The binder covers a patch of helix, loop and strand on a CheW-like domain-containing protein from Myxococcia. The target sequence shown may be just one domain of that protein.

Target: MTDSGSSEARPEDRVLIFRLGGGRFGIRLTEVGEVLRLDQPPVAVPGSPAWLAGILNHHGRVVPVLRLDGVLGVAPSTGEQAIHIDLAGEPAALLVDGVDCLECVRPEGPNSQGRQRAWHGDRLLELLTVHELLRAAGV

Starting binder, a nanobody (VHH): QVQLVESGGALVQPGGSLRLSCAASGFSISNAGVRWYRQAPGKEREWVAGMDASGSSTSYEDSVKGRFTISRDDARNTVYLQMNSLKPEDTAVYYCNVFGRREYWGQGTQVTVSS

Predicted starting complex, target first:
Amino acid sequence: MTDSGSSEARPEDRVLIFRLGGGRFGIRLTEVGEVLRLDQPPVAVPGSPAWLAGILNHHGRVVPVLRLDGVLGVAPSTGEQAIHIDLAGEPAALLVDGVDCLECVRPEGPNSQGRQRAWHGDRLLELLTVHELLRAAGV
Amino acid sequence: QVQLVESGGALVQPGGSLRLSCAASGFSISNAGVRWYRQAPGKEREWVAGMDASGSSTSYEDSVKGRFTISRDDARNTVYLQMNSLKPEDTAVYYCNVFGRREYWGQGTQVTVSS
Repeated sequence: MTDSGSSEARPEDRVLIFRLGGGRFGIRLTEVGEVLRLDQPPVAVPGSPAWLAGILNHHGRVVPVLRLDGVLGVAPSTGEQAIHIDLAGEPAALLVDGVDCLECVRPEGPNSQGRQRAWHGDRLLELLTVHELLRAAGV
Repeated sequence: QVQLVESGGALVQPGGSLRLSCAASGFSISNAGVRWYRQAPGKEREWVAGMDASGSSTSYEDSVKGRFTISRDDARNTVYLQMNSLKPEDTAVYYCNVFGRREYWGQGTQVTVSS
């Protein structure tokens, strides 16, 4: 039995693990609603920021659909799924290539360049905070 | 005027090296994701390498891993691609892409790897 009290992760560190641009990422469950399948591409908004893929009508509400592949520099997203998220109290959807699972993770701390990371079992994955990524990109 | 300009493409022999540059003017690459793409004759443009907006992580297409290195110099407002151990299949026009509030593309620079 190892000393589990020094860095032990607990249910508040639950994440949704998803794929984007050939990578696997986690987003904290407190930011996540439901996973959506997109029947049609989001409606483009002329003149909008590049991270806005478009808008969609979700149960009578207009919801912005965000694309983070370019902000992360990864391969372009080709997925038909989105994760409904709470973006600082406002609904939004994050365009992803796929969703793997809801898991508990144990934080490892940032890498040498500041990216937050966590353990899912014996695998290390990157954690994303969507509003911080957009703020860093000048939103 | 806003523009993104690649340079450094050349004819090189297999096993050689090149460094591509991508200079931005009229906007800052700070806080933007950066990518390199390439398009070989008769093929679709493909993503090659990228770096996130913060510079905290990089990613590469499998066929170039360990041979190509993306970097950025925010003070010079420039993105780089160091290409080592070049192969004939690396022959392509290379395009720089900057993804921030707006998405910018360069005009491309030709790399030819041939004996």

Numbering runs sequentially along each chain, not by an antibody scheme. Every structure and outcome here is a computed prediction, not a lab result. Each variant is made from, and compared with, the template: the best design so far, initially the starting nanobody.

## Variant 1: R35V

Is R35V predicted to bind better than the template, worse, or the same?

Result: Much worse. In CDR1, the binder's R35 forms a salt bridge with target D69, hydrogen bonds to the backbone of D69 and V74, and rests against G73. With valine, no reliable complex emerges. A short, nonpolar side chain cannot make those polar links, which probably outweigh any repulsion between arginine and the target's nearby R67.

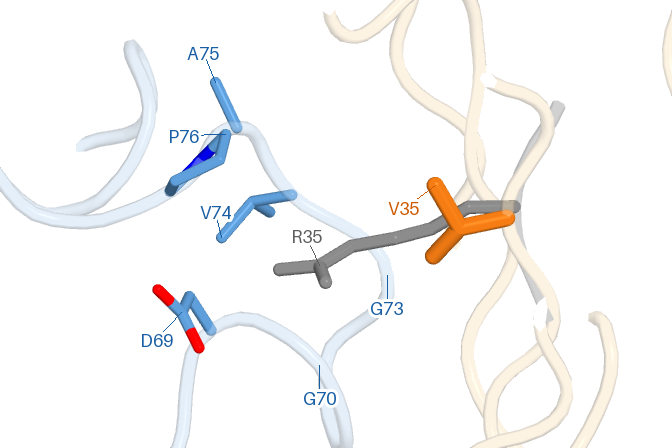
R35V beside target D69, G73 and V74, with the old side chain gray, the new one orange and target residues blue. In every panel, a dashed line is a polar contact in that particular model; the text counts only contacts that most of the models share.

## Variant 2: G50E

Does G50E gain or lose predicted affinity?

Result: It loses a great deal. The binder's G50, in CDR2, only grazes target G73, and the glutamate variant has no dependable binding mode. Glycine may be leaving room for the target's backbone that a side chain would take away.

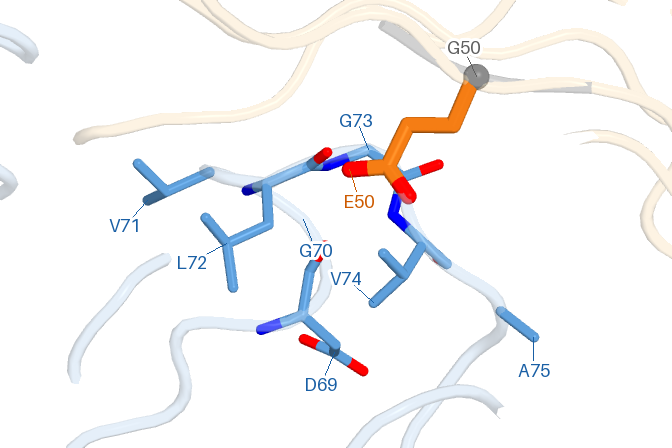
G50E laid onto the template's pose, near target residues D69 to A75.

## Variant 3: F99L

What happens to modelled binding with F99L?

Result: It likely falls sharply. In CDR3, the binder's F99 lies against target A50, W51, R67, G70 and V71. Leucine is also hydrophobic, yet it leaves the docking uncertain. This suggests that the site needs the size or flat face of the aromatic ring.

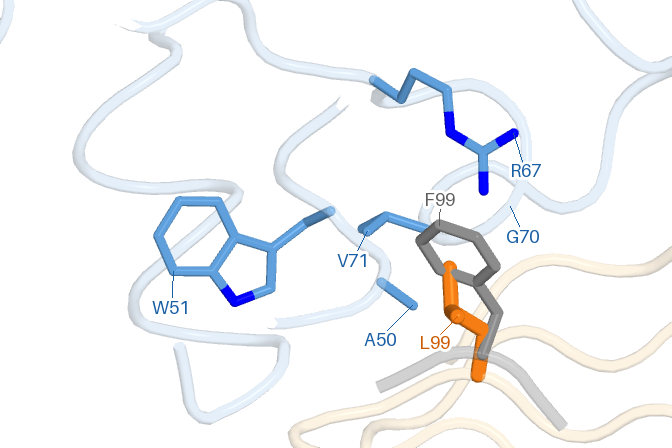
F99L among target A50, W51, R67, G70 and V71.

## Variant 4: S56V

Is S56V expected to bind more tightly or more loosely?

Result: Neither; it is predicted to bind about as well. The binder's S56, in CDR2, touches target Q113 and hydrogen bonds to R115. Valine keeps only the Q113 contact, and a backbone hydrogen bond between binder A53 and target V71 also disappears. The serine hydroxyl seems dispensable, but the template stays unchanged.

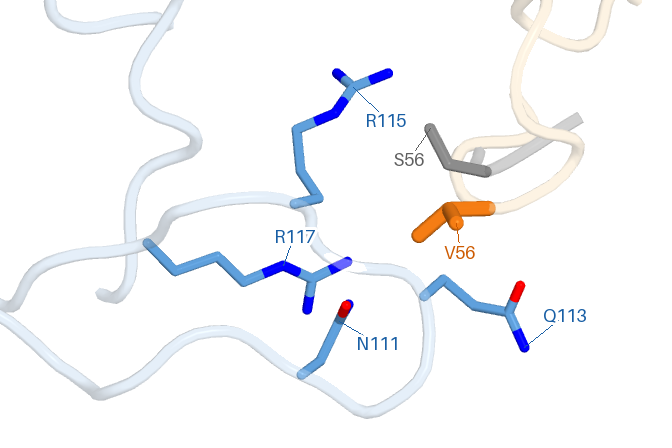
S56V near target Q113, R115 and R117.

## Variant 5: G50N

Does G50N strengthen the binder's predicted hold?

Result: No, it becomes far weaker. Asparagine replaces the CDR2 glycine that skims target G73, and the complex can no longer be placed with confidence. Since asparagine is neutral, glutamate's charge is unlikely to be the whole problem at this position.

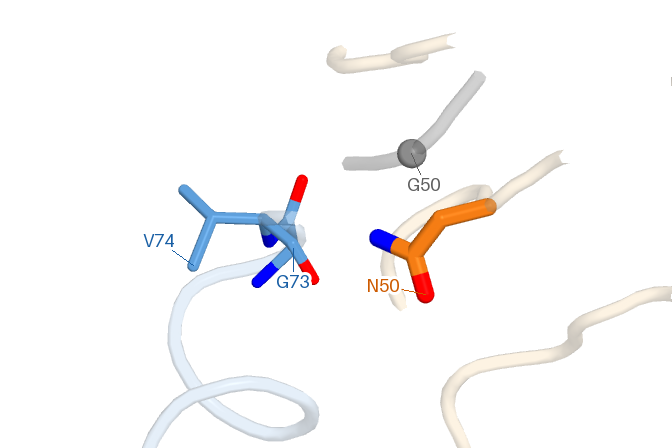
G50N next to target G73 and V74.

## Variant 6: G50V

Is G50V computed to be better, worse, or the same?

Result: Far worse. Valine, too, gives no trustworthy arrangement where the binder's glycine lightly met target G73. Charged, polar and hydrophobic replacements all fare alike, which points to a lack of space or a need for glycine's backbone flexibility.

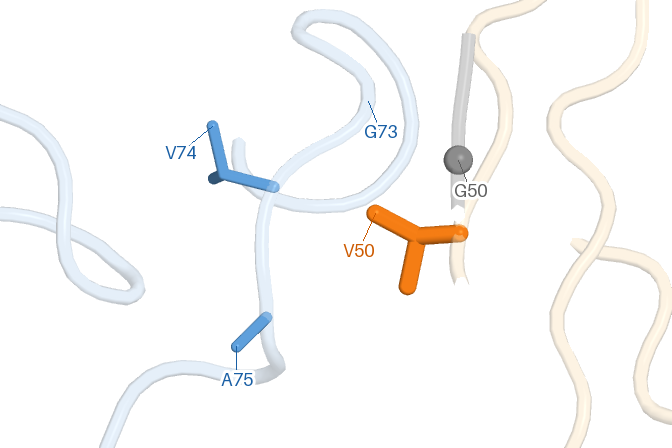
G50V beside target G73, V74 and A75.

## Variant 7: A53V

Does predicted affinity rise or fall with A53V?

Result: It rises. The binder's A53, in CDR2, contributes only a backbone hydrogen bond to target V71. Valine keeps that bond and adds packing against V71, A136 and A137, so its extra methyl groups plausibly fill a hydrophobic recess between helices. Meanwhile, binder N31 trades packing on A136 for a hydrogen bond to its backbone, and binder F99 loses touch with R67. A53V becomes the template.

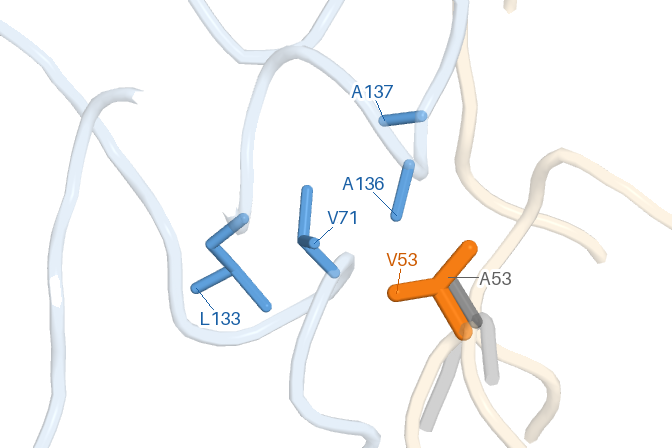
A53V with target V71, L133, A136 and A137.

## Variant 8: G33H

What does G33H do to predicted binding?

Result: It likely drops steeply. The binder's G33, in CDR1, just brushes target G70 and V71. With histidine there, no convincing complex forms in the model. A ring may be too bulky so close to the target's helix.

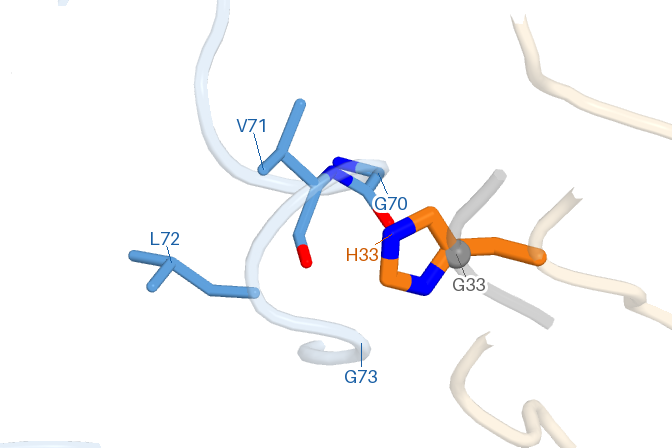
G33H facing target G70, V71, L72 and G73.

## Variant 9: E103H

Should E103H bind more tightly or more loosely than the template?

Result: Much more loosely, by prediction. The binder's E103, in CDR3, has only a glancing contact with target A50, yet histidine leaves the binding mode unresolved. The contacts do not explain so large an effect.

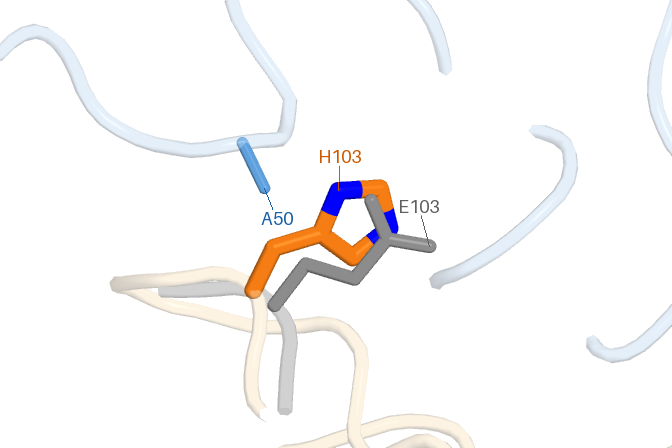
E103H near target A50.

## Variant 10: G33T

Does G33T strengthen modelled binding?

Result: No, it weakens greatly. Threonine is smaller than histidine, but it also yields no reliable docking when it replaces the CDR1 glycine beside target G70 and V71. Even a modest side chain may crowd this spot or distort the binder's loop.

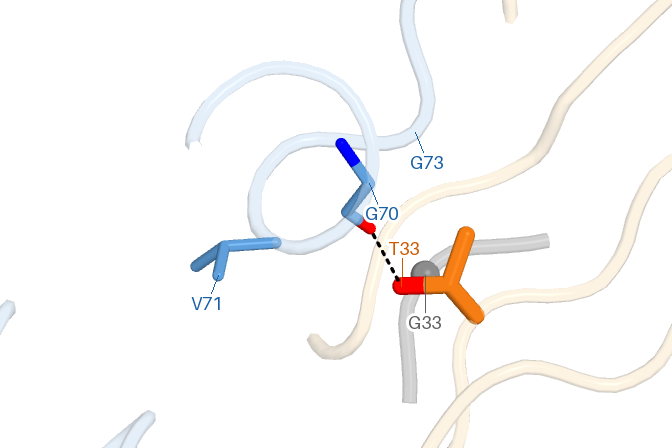
G33T against target G70, V71 and G73.

## Variant 11: D52E

Is D52E predicted to be better, worse, or the same?

Result: About the same. In CDR2, the binder's D52 packs against target L72, shares a backbone hydrogen bond with it, and forms a salt bridge with R115 while sitting near the like-charged E126. Glutamate preserves all of this, although binder R35 loses its salt bridge to D69. Either acid appears to suit the site, and the template keeps D52.

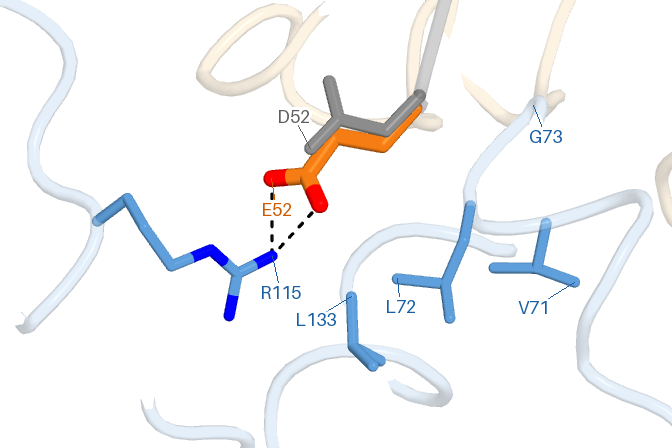
D52E near target V71, L72 and R115.

## Variant 12: S56F

Does S56F gain or lose computed affinity?

Result: It gains. In the current template, the binder's S56 touches only target Q113. Phenylalanine instead lies across R115, Q116, R117 and E126, and its backbone hydrogen bonds to R117. Long charged and polar side chains have hydrocarbon stems on which a ring can rest, which may explain why phenylalanine helps where the smaller valine made no difference. The template is now A53V+S56F.

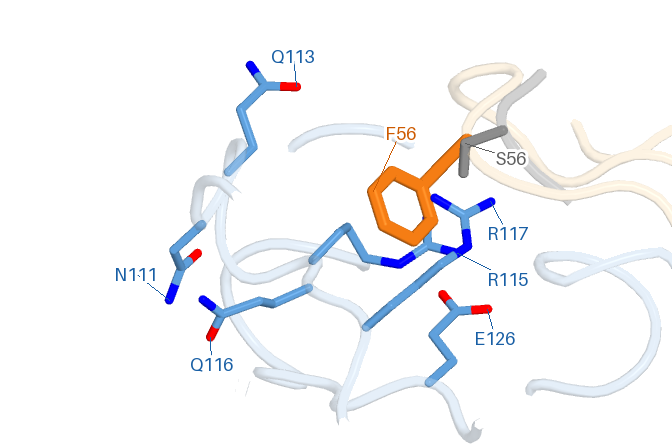
S56F alongside target R115, Q116, R117 and E126.

## Variant 13: S57E

How does predicted binding respond to S57E?

Result: It likely goes far down. The binder's S57, in CDR2, hydrogen bonds to target E126. Glutamate gains a salt bridge with R117 but puts a negative charge beside E126. Binder F56 also shifts toward Q113, losing its packing on R115 and Q116 and its backbone bond to R117. Repulsion and the displaced ring probably cost more than the salt bridge returns.

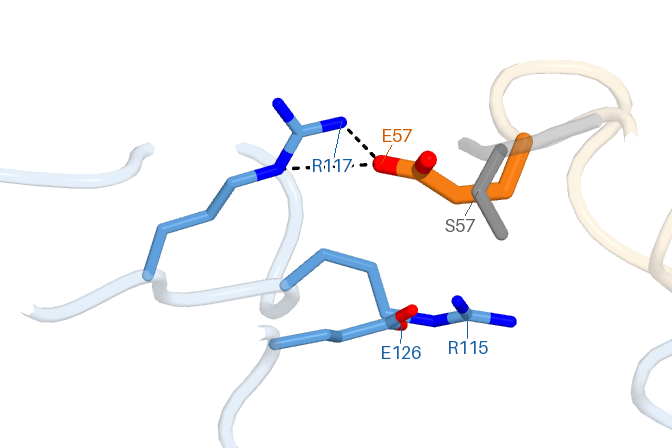
S57E with target R115, R117 and E126.

## Variant 14: S59K

Is S59K modelled to bind more tightly or more loosely?

Result: Neither; predicted binding is about equal. The binder's S59, in CDR2, hardly reaches target G73 and V74. Lysine packs against F25 and V74 and forms a salt bridge with E126, while the binder's framework W47 loses contact with P76. That loss, or the cost of pinning down a flexible side chain, may cancel the gains. The template keeps S59.

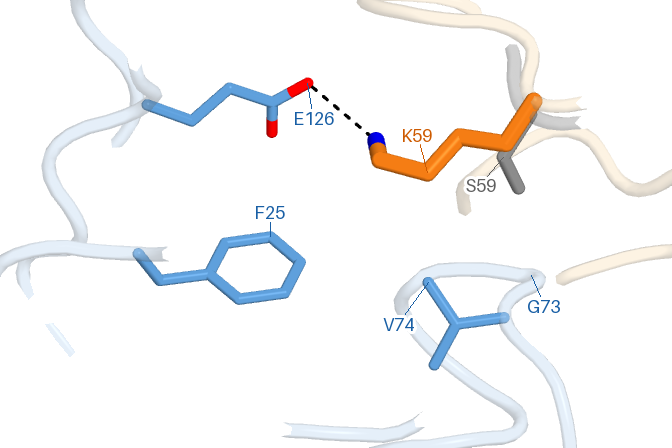
S59K near target F25, V74 and E126.

## Variant 15: S54K

Is S54K expected to strengthen the binder's grip?

Result: No, it is predicted to weaken it. The binder's S54, in CDR2, makes only faint contact with target R115. Lysine reaches A136, but binder F56 loses its packing on Q116 and R117 and its backbone bond to R117. A long, positive side chain near R115 may nudge the loop out of register, so the substitution is dropped.

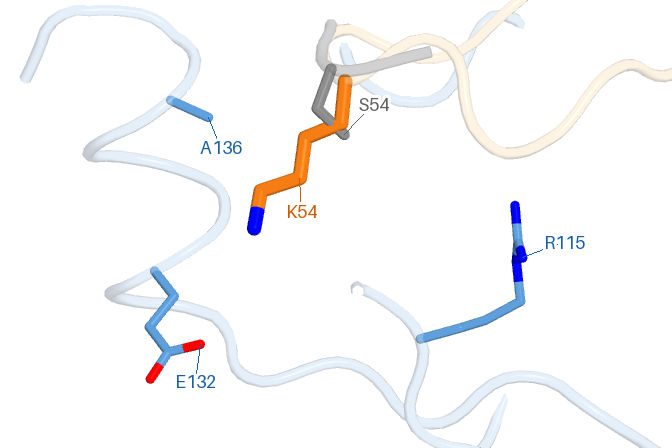
S54K near target R115, E132 and A136.

## Variant 16: D52Y

Does D52Y come out better, worse, or the same in predicted binding?

Result: Much worse. Tyrosine packs against target V71, L72 and R115, but gives up the CDR2 aspartate's salt bridge with R115. Binder N31 loses its contacts with A136 and A137, and binder V53 leaves A136, although R35 gains a hydrogen bond to the backbone of D69. Since glutamate is tolerated here, the likely causes are the missing negative charge and the ring's bulk.

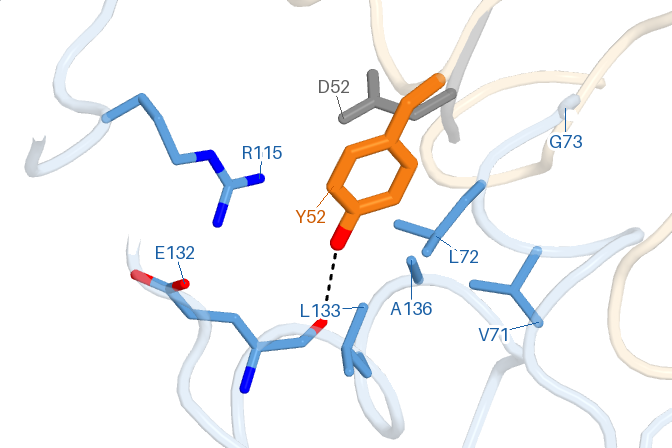
D52Y among target V71, L72, R115 and A136.

## Variant 17: R35T

Does R35T gain or lose predicted affinity?

Result: It loses affinity. Threonine scarcely touches target G73, and lacks the CDR1 arginine's salt bridge with D69 and hydrogen bond to the V74 backbone. Binder F56 picks up contact with S112 and binder F99 with R67, but N31 loses its hydrogen bond to A136. Like valine, threonine is uncharged and probably too short to stand in for arginine. Its loss is milder, but the templates differ, so the hydroxyl cannot be credited.

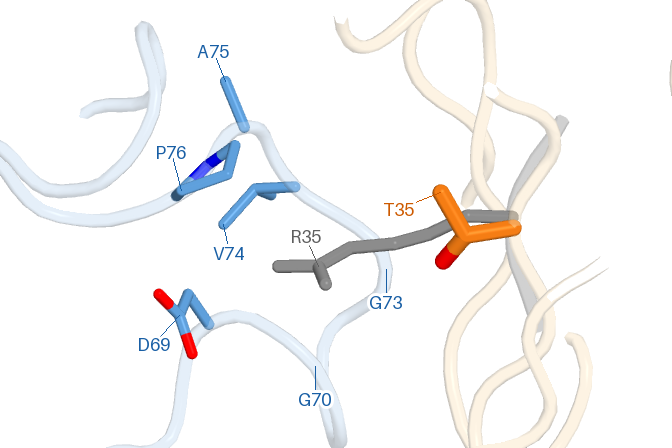
R35T beside target D69, G73 and V74.

## What this target wants

The best design overall is A53V+S56F. It is predicted to bind better than the starting nanobody, with a confidently modelled interface.

Final binder: QVQLVESGGALVQPGGSLRLSCAASGFSISNAGVRWYRQAPGKEREWVAGMDVSGFSTSYEDSVKGRFTISRDDARNTVYLQMNSLKPEDTAVYYCNVFGRREYWGQGTQVTVSS

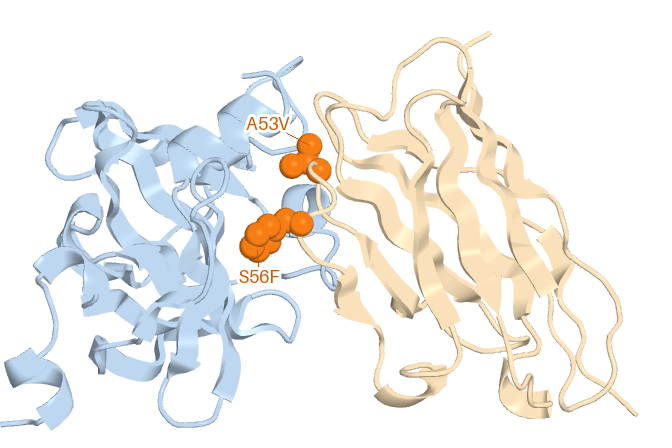
The final complex, with the target pale blue, the binder pale orange and the side chains that differ from the start as orange spheres.

The predictions favor a binder that closely follows the target's helix and loop from D69 to P76. On the binder, that means a long, positive arginine at 35 for target D69 and the V74 backbone, glycines at 33 and 50, and an aromatic ring at 99 against target A50, W51, G70 and V71. Binder N31, Y37, W47 and R101 also contact the target, but no variant tests them.

In CDR2, the predictions favor an acid at 52 for target R115, a compact hydrophobic valine at 53 for V71, A136 and A137, phenylalanine at 56 across R115 to R117 and E126, and serine at 57 to hydrogen bond with E126. Both gains come from added packing.

They argue against side chains at binder positions 33 and 50, short residues at 35, leucine at 99, tyrosine at 52, lysine at 54, glutamate at 57 and, for unclear reasons, histidine at 103. A new salt bridge alone does not raise predicted affinity here, and new contacts are best added without displacing those already in place.